The target is a MarR family transcriptional regulator from Enterococcus.

Target sequence: MKNVGREIKRAVNQMDKAMDAYARSFDLTGVQLSIIHMLSERKQQNVLQRDIEQEFNIQRSTATVILQRMEKKGLIQRKKANQDARQKQVMLTPTALAFEKSAAEYIDGQQALIEQRFTEQQRKDFEAILAFFIEQNS

Starting binder: GEEEEEEEEEEEMVFDAVESVARRVLRYLKRNGDGNEEVIELLEKLLEVVKDKNIGELIKMIEEIIKAFYDPNEKKYVHAFEFALEALKKIQ

Predicted complex (target, then binder):
């Protein structure tokens, strides 16, 4: 059996390359397209920068840089949340909304392929293995 | 008042979206050197017309651009321009 940790890292690197290639069609990075997808799924919610940090498992400083670049590109707007002035609400602009369907087709399409190819039990076992790696390295 | 100001800001954001989508797709097609020449010319013209904020002309040009995409791999661009088209119709 191959080393699972190395194979996970190899798979993630390949997935990141593919996402970047797809997003490049819109002069976006894969991370930017992923954030557009997340925000488009949560249009009815008050999404804060903290929620993005948690969803993508990234540090606050990293999220800040990514969101600043997206704001400069006209993809998002950030403003103070009513309940917590230390946290900013993040909302998509019409420019970013133009890419929401393409983002969903790619990201949800990848998920649909997995669900089509693998049994529910295989997917549950895989989820358990991933959760183990996350918890052990936290 | 505030209602008129919000409508003007919304309309300006639609024109900004049309321009940004066109520029992003155009940059990619030119950078790769194998883009559809018809689409490239249409996008360049769209970027000139968007400055005039002529909604009717923009709608006609975007409809032409959508028709110029014929490769299945170009579906992602069609989605973006269909969004822009619908946004323009809402402010027309």
């Amino acid at each position: 059996m191959k080393n699972v940790g190395r194979e996970i890292k190899r798979a993630v690197n390949q997935m990141d390359k593919a996402m970047d290639a797809y997003a490049r069609s819109f002069d976006l990075t894969g991370v930017q397209l992923s954030i557009i997808h997340m925000l488009s799924e949560r249009k009815q919610q008050n999404v804060l920068q903290r929620d993005i940090e948690q969803e993508f498992n990234i540090q606050r400083s990293t999220a800040t840089v990514i969101l600043q670049r997206m704001e400069k590109k006209g993809l998002i707007q950030r403003k103070k949340a009513n309940q917590d002035a230390r946290q900013k609400q993040v909302m998509l602009t019409p420019t970013a909304l133009a890419f929401e369907k393409s983002a969903a087709e790619y990201i949800d399409g990848q998920q649909a392929l997995i669900e089509q190819r693998f049994t529910e039990q295989q997917r549950k076992d895989f989820e358990a293995i991933l959760a183990f790696f996350i918890e052990q390295n936290s | 008042g505030e209602e008129e100001e919000e409508e003007e800001e919304e309309e300006e954001m639609v024109f900004d979206a049309v321009e940004s989508v066109a520029r992003r797709v155009l940059r990619y097609l030119k950078r790769n050197g194998d883009g559809n020449e018809e689409v490239i010319e249409l996008l360049e013209k769209l970027l000139e017309v968007v400055k005039d904020k002529n909604i009717g002309e923009l709608i006609k040009m975007i409809e032409e651009i959508i028709k110029a995409f014929y490769d299945p791999n170009e579906k992602k661009y069609v989605h973006a321009f269909e969004f822009a088209l619908e946004a323009l119709k809402k402010i027309q």

All structures and outcomes here come from computer predictions, and none has been confirmed by experiment.

## Design 1: D16S, A17L, R24Q

In the binder's first helix, Asp16 grazes target Thr95, Ala17 meets Pro94 and Thr95, and Arg24 lies against Phe26, Asp27 and Phe99, hydrogen bonding to the backbone of Asp27 and Lys73. The design comes out far behind the start in the prediction. Gln24 keeps only Phe99, Ser16 and Leu17 make little contact, and neighboring contacts fall away. Leucine may be too bulky here, though any of the substitutions could be responsible.

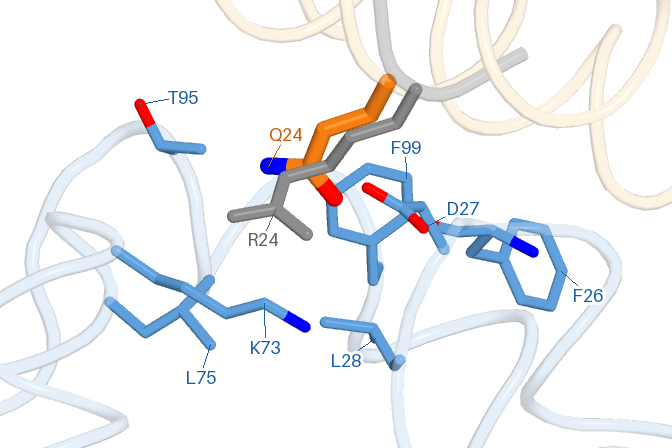
R24Q near target Phe26, Asp27 and Phe99, with the old side chain gray, the new one orange and target residues blue. Only one of the repeated predictions is pictured each time, with dashes for its possible hydrogen bonds; the discussion ignores those that don't recur across predictions.

## Design 2: S20A, K76L

Binder Ser20 rests on target Thr95. Lys76, in the binder's fourth helix, lies along target Tyr22, Ser25 and Phe26, and its backbone hydrogen bonds to Ser102. The pair is expected to hurt badly. The binder can no longer be placed reliably, so there are no new contacts to explain why.

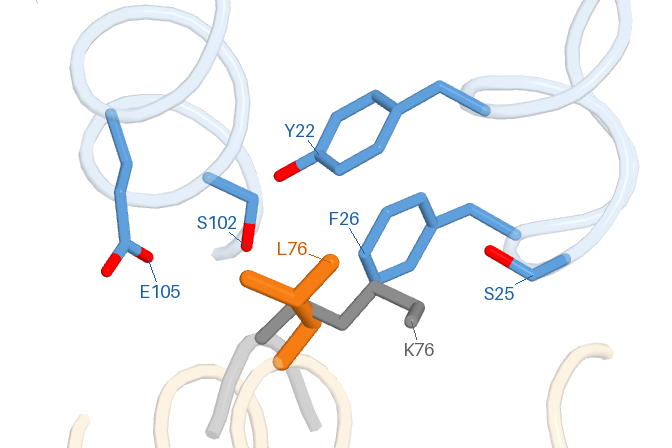
K76L beside target Tyr22, Ser25, Phe26 and Ser102.

## Design 3: V21F, R27Y

Binder Val21 touches target Phe99, and binder Arg27 forms a salt bridge with target Asp27. This is a much poorer predicted binder, with no dependable docking position. Phenylalanine may crowd the space that valine fills, and tyrosine cannot supply arginine's positive charge.

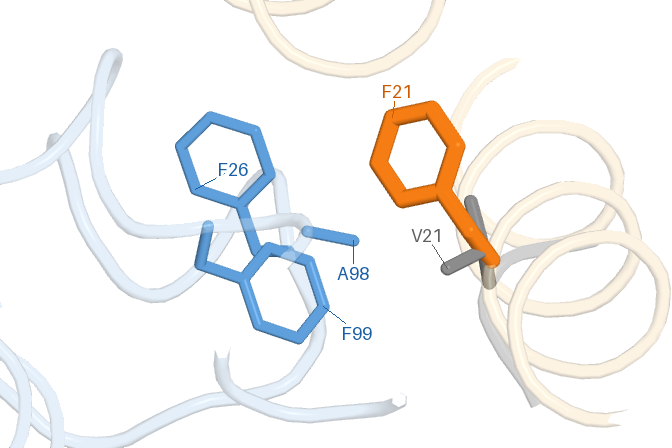
V21F with target Phe26, Ala98 and Phe99.

## Design 4: M13Q, Y28D, F83V

On the binder, Met13 contacts target Thr93 and Pro94, Tyr28 contacts target Arg24 and Ser25, and Phe83 covers Pro94, Leu97 and Ala98. The prediction puts the design far behind and leaves its placement uncertain. Every substitution removes nonpolar surface, a plausible shared cause.

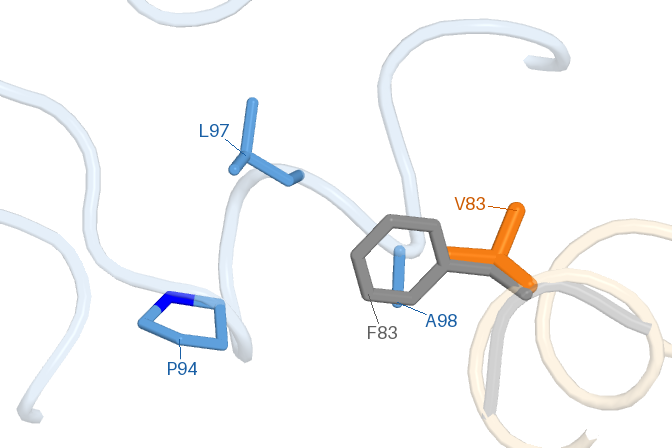
F83V laid onto the earlier design's pose, near target Pro94, Leu97 and Ala98.

## Design 5: R24P, A80E, F83M

Binder Arg24 and Phe83 are replaced along with Ala80, which sits against target Ala98 and Phe99. Together the substitutions are expected to hurt severely, and no trustworthy complex emerges. Proline tends to break helices, and glutamate would press a charge against a nonpolar patch, so either could be the cause.

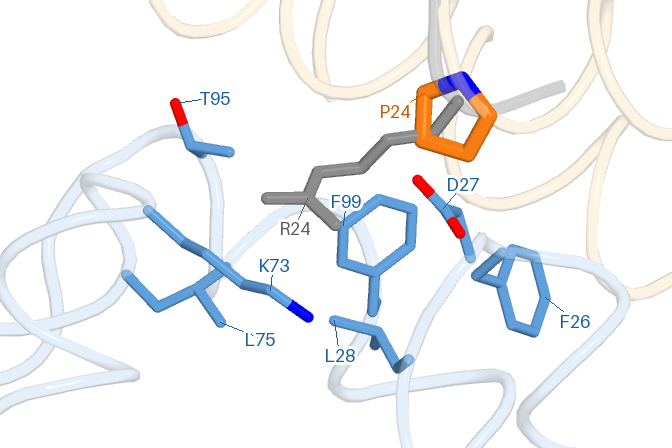
R24P laid onto the earlier design's pose, near target Phe26, Asp27 and Phe99.

## Design 6: R24M, R27K

Besides making its hydrogen bonds, binder Arg24 holds a positive charge close to target Lys73. Binder Arg27 pairs with target Asp27. This design is a better predicted binder and becomes the running best.

Met24 nestles against target Asp27, Leu28 and Phe99, while Lys27 keeps the salt bridge and also leans on Asp27. Methionine is long and flexible like arginine but uncharged. Nonpolar contact and relief from repulsion probably outweigh the lost hydrogen bonds, though the two substitutions are not separated.

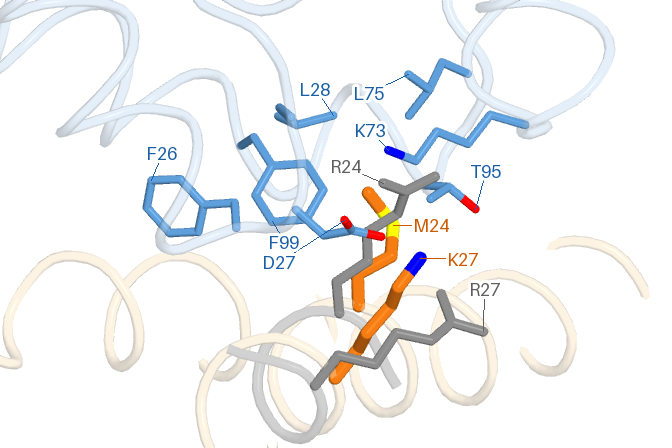
R24M and R27K among target Asp27, Leu28, Lys73 and Phe99.

## Design 7: V21L, K76I

Binder Val21 still meets target Phe99, and Lys76 runs along Tyr22, Ser25 and Phe26. The design falls far behind the running best in the prediction, without a credible binding position. Leucine may need more room than valine, and branched isoleucine may lack lysine's reach.

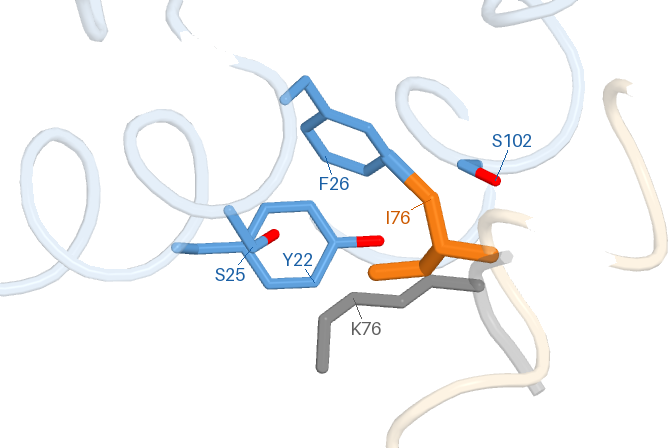
K76I alongside target Tyr22, Ser25, Phe26 and Ser102.

## Design 8: V21T, Y28N

These substitutions replace binder Val21, next to target Phe99, and binder Tyr28, next to target Arg24 and Ser25. A far poorer predicted binder results, and its docking is unresolved. Threonine has roughly valine's shape, so its hydroxyl may be unwelcome beside an aromatic ring, but Asn28 could equally be responsible.

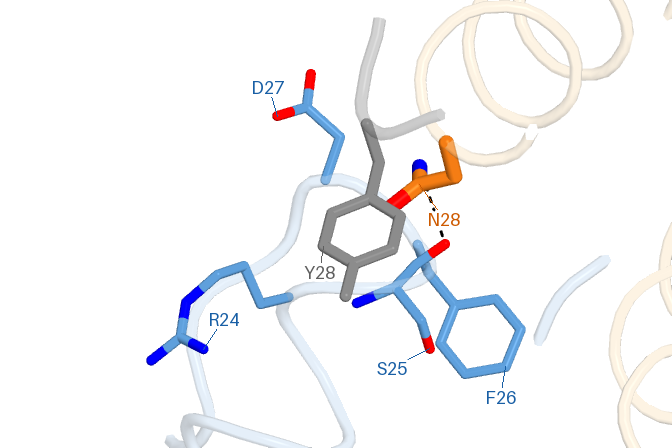
Y28N near target Arg24, Ser25, Phe26 and Asp27.

## Design 9: K75R, K76L

Binder Lys75 only brushes target Glu105 in the running best, while Lys76 contacts Tyr22, Ser25 and Phe26. The changes are expected to hurt greatly, and the binder finds no settled position. Arg75 preserves the charge and Leu76 also appeared in design 2, so suspicion falls on position 76.

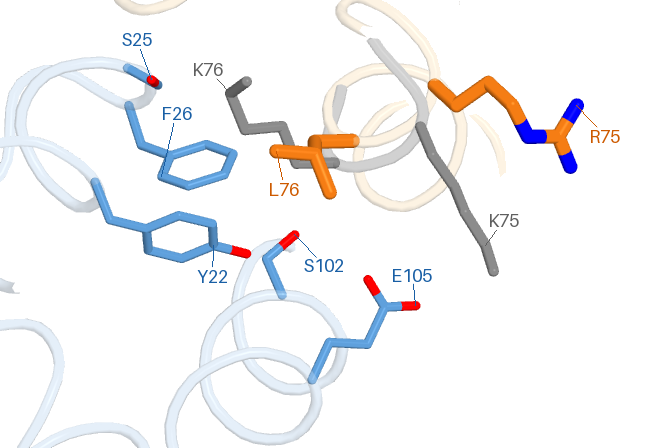
K76L and K75R near target Tyr22, Phe26 and Glu105.

## Design 10: D16K, A80I

Binder Asp16 skims target Thr95, and Ala80 faces Ala98 and Phe99. The design comes out ahead in the prediction and takes over as the running best. Ile80 keeps alanine's partners and also reaches target Phe26, while Lys16 stays peripheral. Fuller occupation of the nonpolar patch is the likelier explanation, although the charge reversal may contribute.

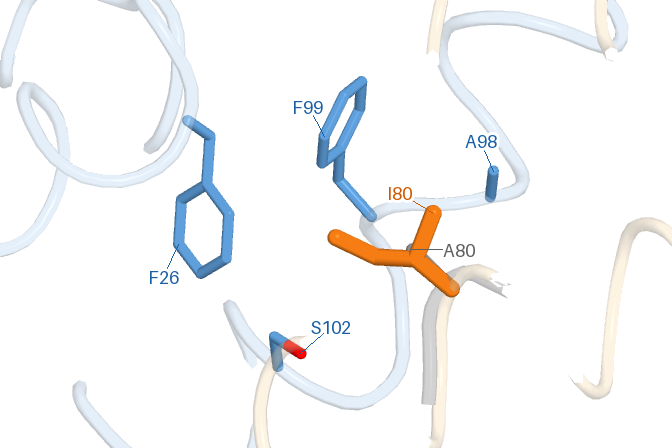
A80I with target Phe26, Ala98 and Phe99.

## Design 11: Y28T, F83M

Binder Tyr28 contacts target Arg24 and Ser25, and Phe83 now rests on Leu97 and Ala98. This is a much poorer predicted binder. Thr28 meets target Ser25, Phe26 and Asp27 and hydrogen bonds to the Ser25 backbone, but Met83 leaves Leu97 for Glu100 and Lys101. Binder Val21 also loses Phe99, suggesting that the interface shifts, perhaps for want of a ring at 83.

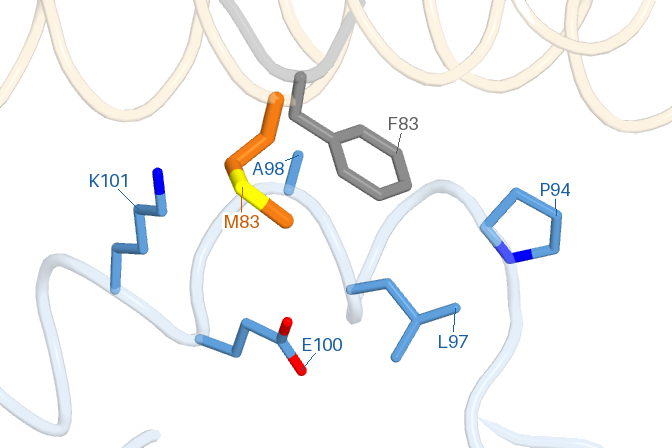
F83M among target Leu97, Ala98, Glu100 and Lys101.

## Design 12: S20L, M24K, K75I

Binder Ser20 touches target Thr95, Met24 meets Asp27, Leu28 and Phe99, and Lys75 here forms a salt bridge with Glu105. The prediction leaves the design far behind. Leu20 retains Thr95, but Ile75 cannot keep the salt bridge. Lys24 gains one with Asp27, yet loses Leu28 and brings positive charge back near target Lys73. That repulsion is one plausible cause.

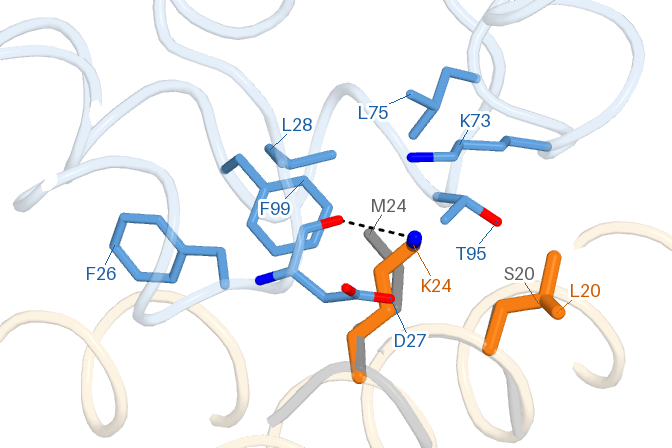
M24K and S20L near target Asp27, Lys73, Thr95 and Phe99.

## Design 13: Y28A, I80V, F83Y

Binder Tyr28 lies against target Arg24 and Ser25, Ile80 against Phe26, Ala98 and Phe99, and Phe83 against Leu97 and Ala98. The combination is expected to help, and it becomes the running best.

Ala28 sits close to target Ser25, Phe26 and Asp27, Val80 keeps isoleucine's partners, and Tyr83 adds Pro94. Binder Val21 gains Thr95, while Lys75 loses its salt bridge. Smaller side chains may let the helices settle more snugly, but no single substitution can take the credit.

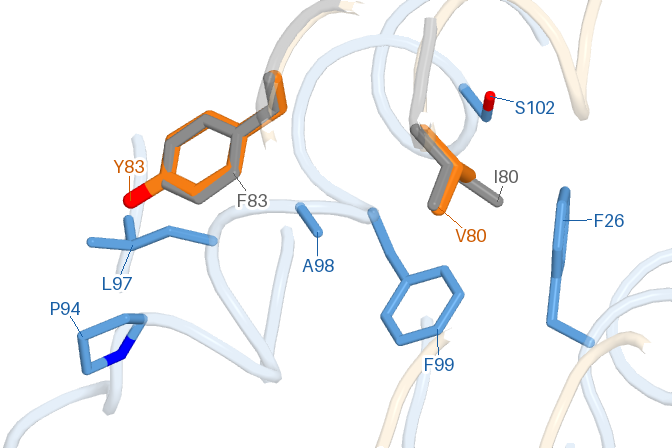
I80V and F83Y against target Phe26, Pro94, Leu97, Ala98 and Phe99.

## Design 14: K27N, K76I

Binder Lys27 pairs with target Asp27, and Lys76 spans Tyr22, Ser25 and Phe26. The design comes out behind in the prediction. Asn27 trades the salt bridge for a hydrogen bond. Ile76 keeps only Phe26 and loses the backbone bond to Ser102, while binder His79 lets go of Glu105. This fits the idea that position 76 needs reach, though the lost charge at 27 may matter too.

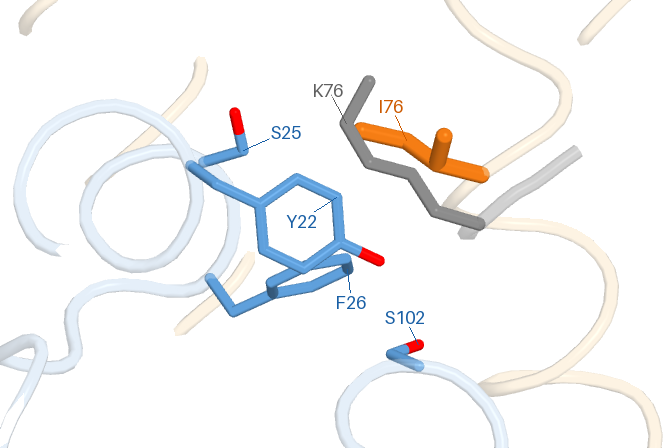
K76I near target Tyr22, Ser25, Phe26 and Ser102.

## Design 15: K16Y, R31N

Binder Lys16 grazes target Thr95, while Arg31 hydrogen bonds to the backbone of target Arg24 and forms a salt bridge with Asp27. The prediction is about level, so the running best stays. Tyr16 only skims Gly74 and Thr95, and Asn31 makes no lasting contact. Arginine's bonds seem dispensable, perhaps because binder Lys27 already pairs with Asp27.

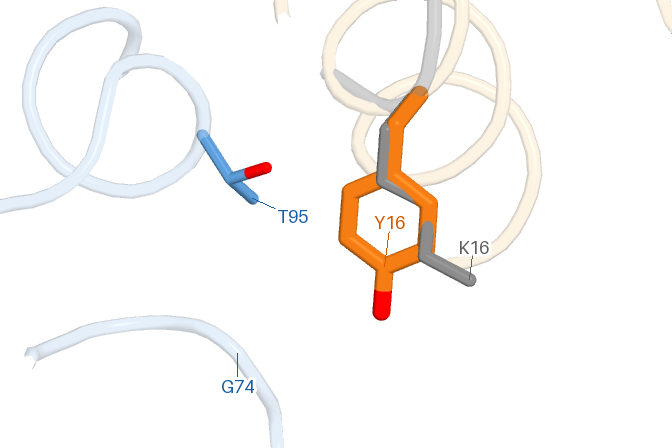
K16Y beside target Gly74 and Thr95.

## Design 16: S20P, A28R, Y77W

Binder Ser20 meets target Thr95, and Ala28 meets Ser25, Phe26 and Asp27. Binder Tyr77 contacts Ser25 and Phe26 and hydrogen bonds to the Ser25 backbone. The substitutions are expected to hurt heavily, and the binder's placement becomes unreliable. Proline may distort the first helix, arginine may crowd its site, and tryptophan lacks tyrosine's hydroxyl.

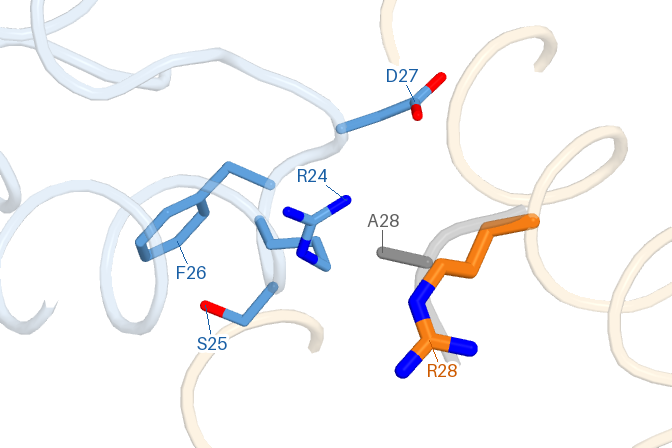
A28R with target Arg24, Ser25, Phe26 and Asp27.

## Design 17: K16R, N32W, H79N

Binder Lys16 lightly touches target Thr95, and Asn32 brushes target Arg24 and Ser25. Binder His79 contacts Lys101 and hydrogen bonds to Glu105. Predicted binding is essentially unchanged, and the substitutions are not kept. Arg16 stays marginal, Trp32 rests on target Arg24, and Asn79 hydrogen bonds to Ser102 and Glu105. Binder Lys75 regains its salt bridge as Arg31 loses its own, so gains and losses may cancel.

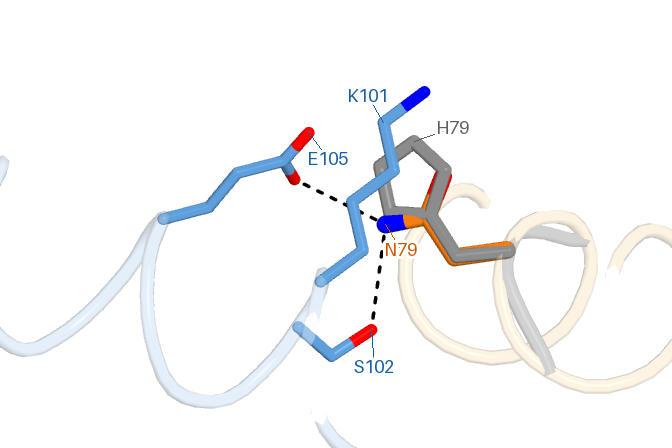
H79N near target Lys101, Ser102 and Glu105.

## Design 18: A17V, K27R

Binder Ala17 sits against target Pro94 and Thr95, and Lys27 pairs with Asp27. The design is neither a better nor a poorer predicted binder, and the running best stands. Val17 and Arg27 keep the same partners. Either positive residue appears to serve at 27, which hints that Met24 drove the gain in design 6.

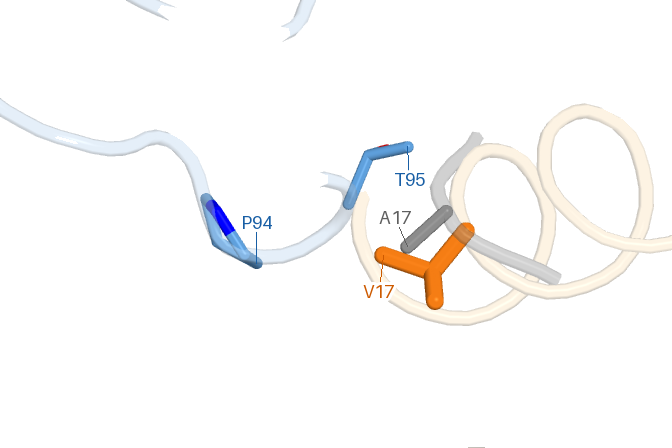
A17V against target Pro94 and Thr95.

## Design 19: N32S, D34N

Binder Asn32 is just within reach of target Arg24 and Ser25, and Asp34 lies in a loop with no regular target contact. The prediction shows about the same result as for the running best. Neither new residue engages the target consistently, which probably explains the tie.

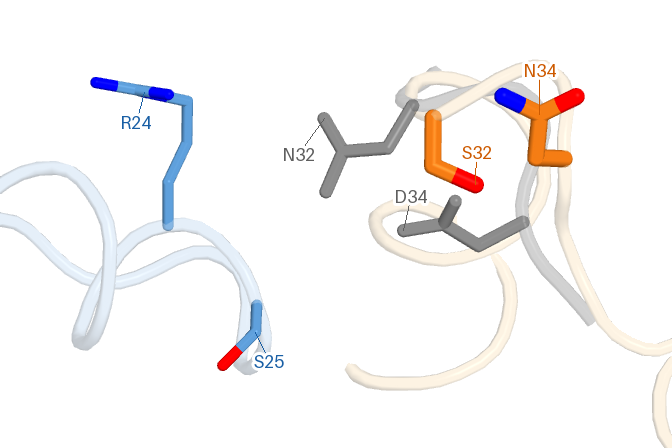
N32S and D34N, with target Arg24 and Ser25.

## What this target wants

Design 13 is the best overall, a far better predicted binder than the start, with a confidently modelled interface. It carries D16K, R24M, R27K, Y28A, A80V and F83Y.

Final binder: GEEEEEEEEEEEMVFKAVESVARMVLKALKRNGDGNEEVIELLEKLLEVVKDKNIGELIKMIEEIIKAFYDPNEKKYVHVFEYALEALKKIQ

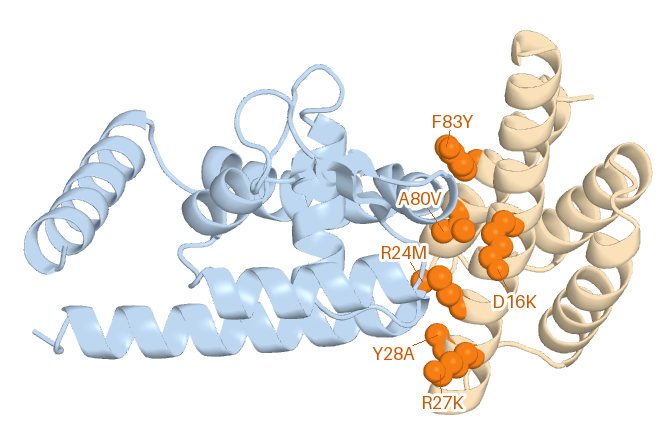
The whole final complex, with the target pale blue, the binder pale orange and side chains that differ from the start as orange spheres.

Every design changed several residues, so preferences at single positions are inferences. The predictions favor a nonpolar center on the binder's first and fourth helices: Val21 and Met24 against target Phe99, valine or isoleucine at 80 against Phe26, Ala98 and Phe99, and an aromatic ring at 83 over Leu97 and Ala98.

Around that center, they favor small residues at binder positions 17, 20 and 28, and lysine or arginine at 27 to pair with target Asp27. They also favor keeping binder Met13 by target Pro94, Lys76 and Tyr77 along Ser25 and Phe26, and a hydrogen bonding side chain at 79 facing Glu105. Binder positions 16, 31, 32 and 34 appear tolerant.

The predictions argue against positive charge at binder position 24, negative charge at 80, proline within the first helix, losing the ring at 83, and the replacements tried for Val21 and Lys76.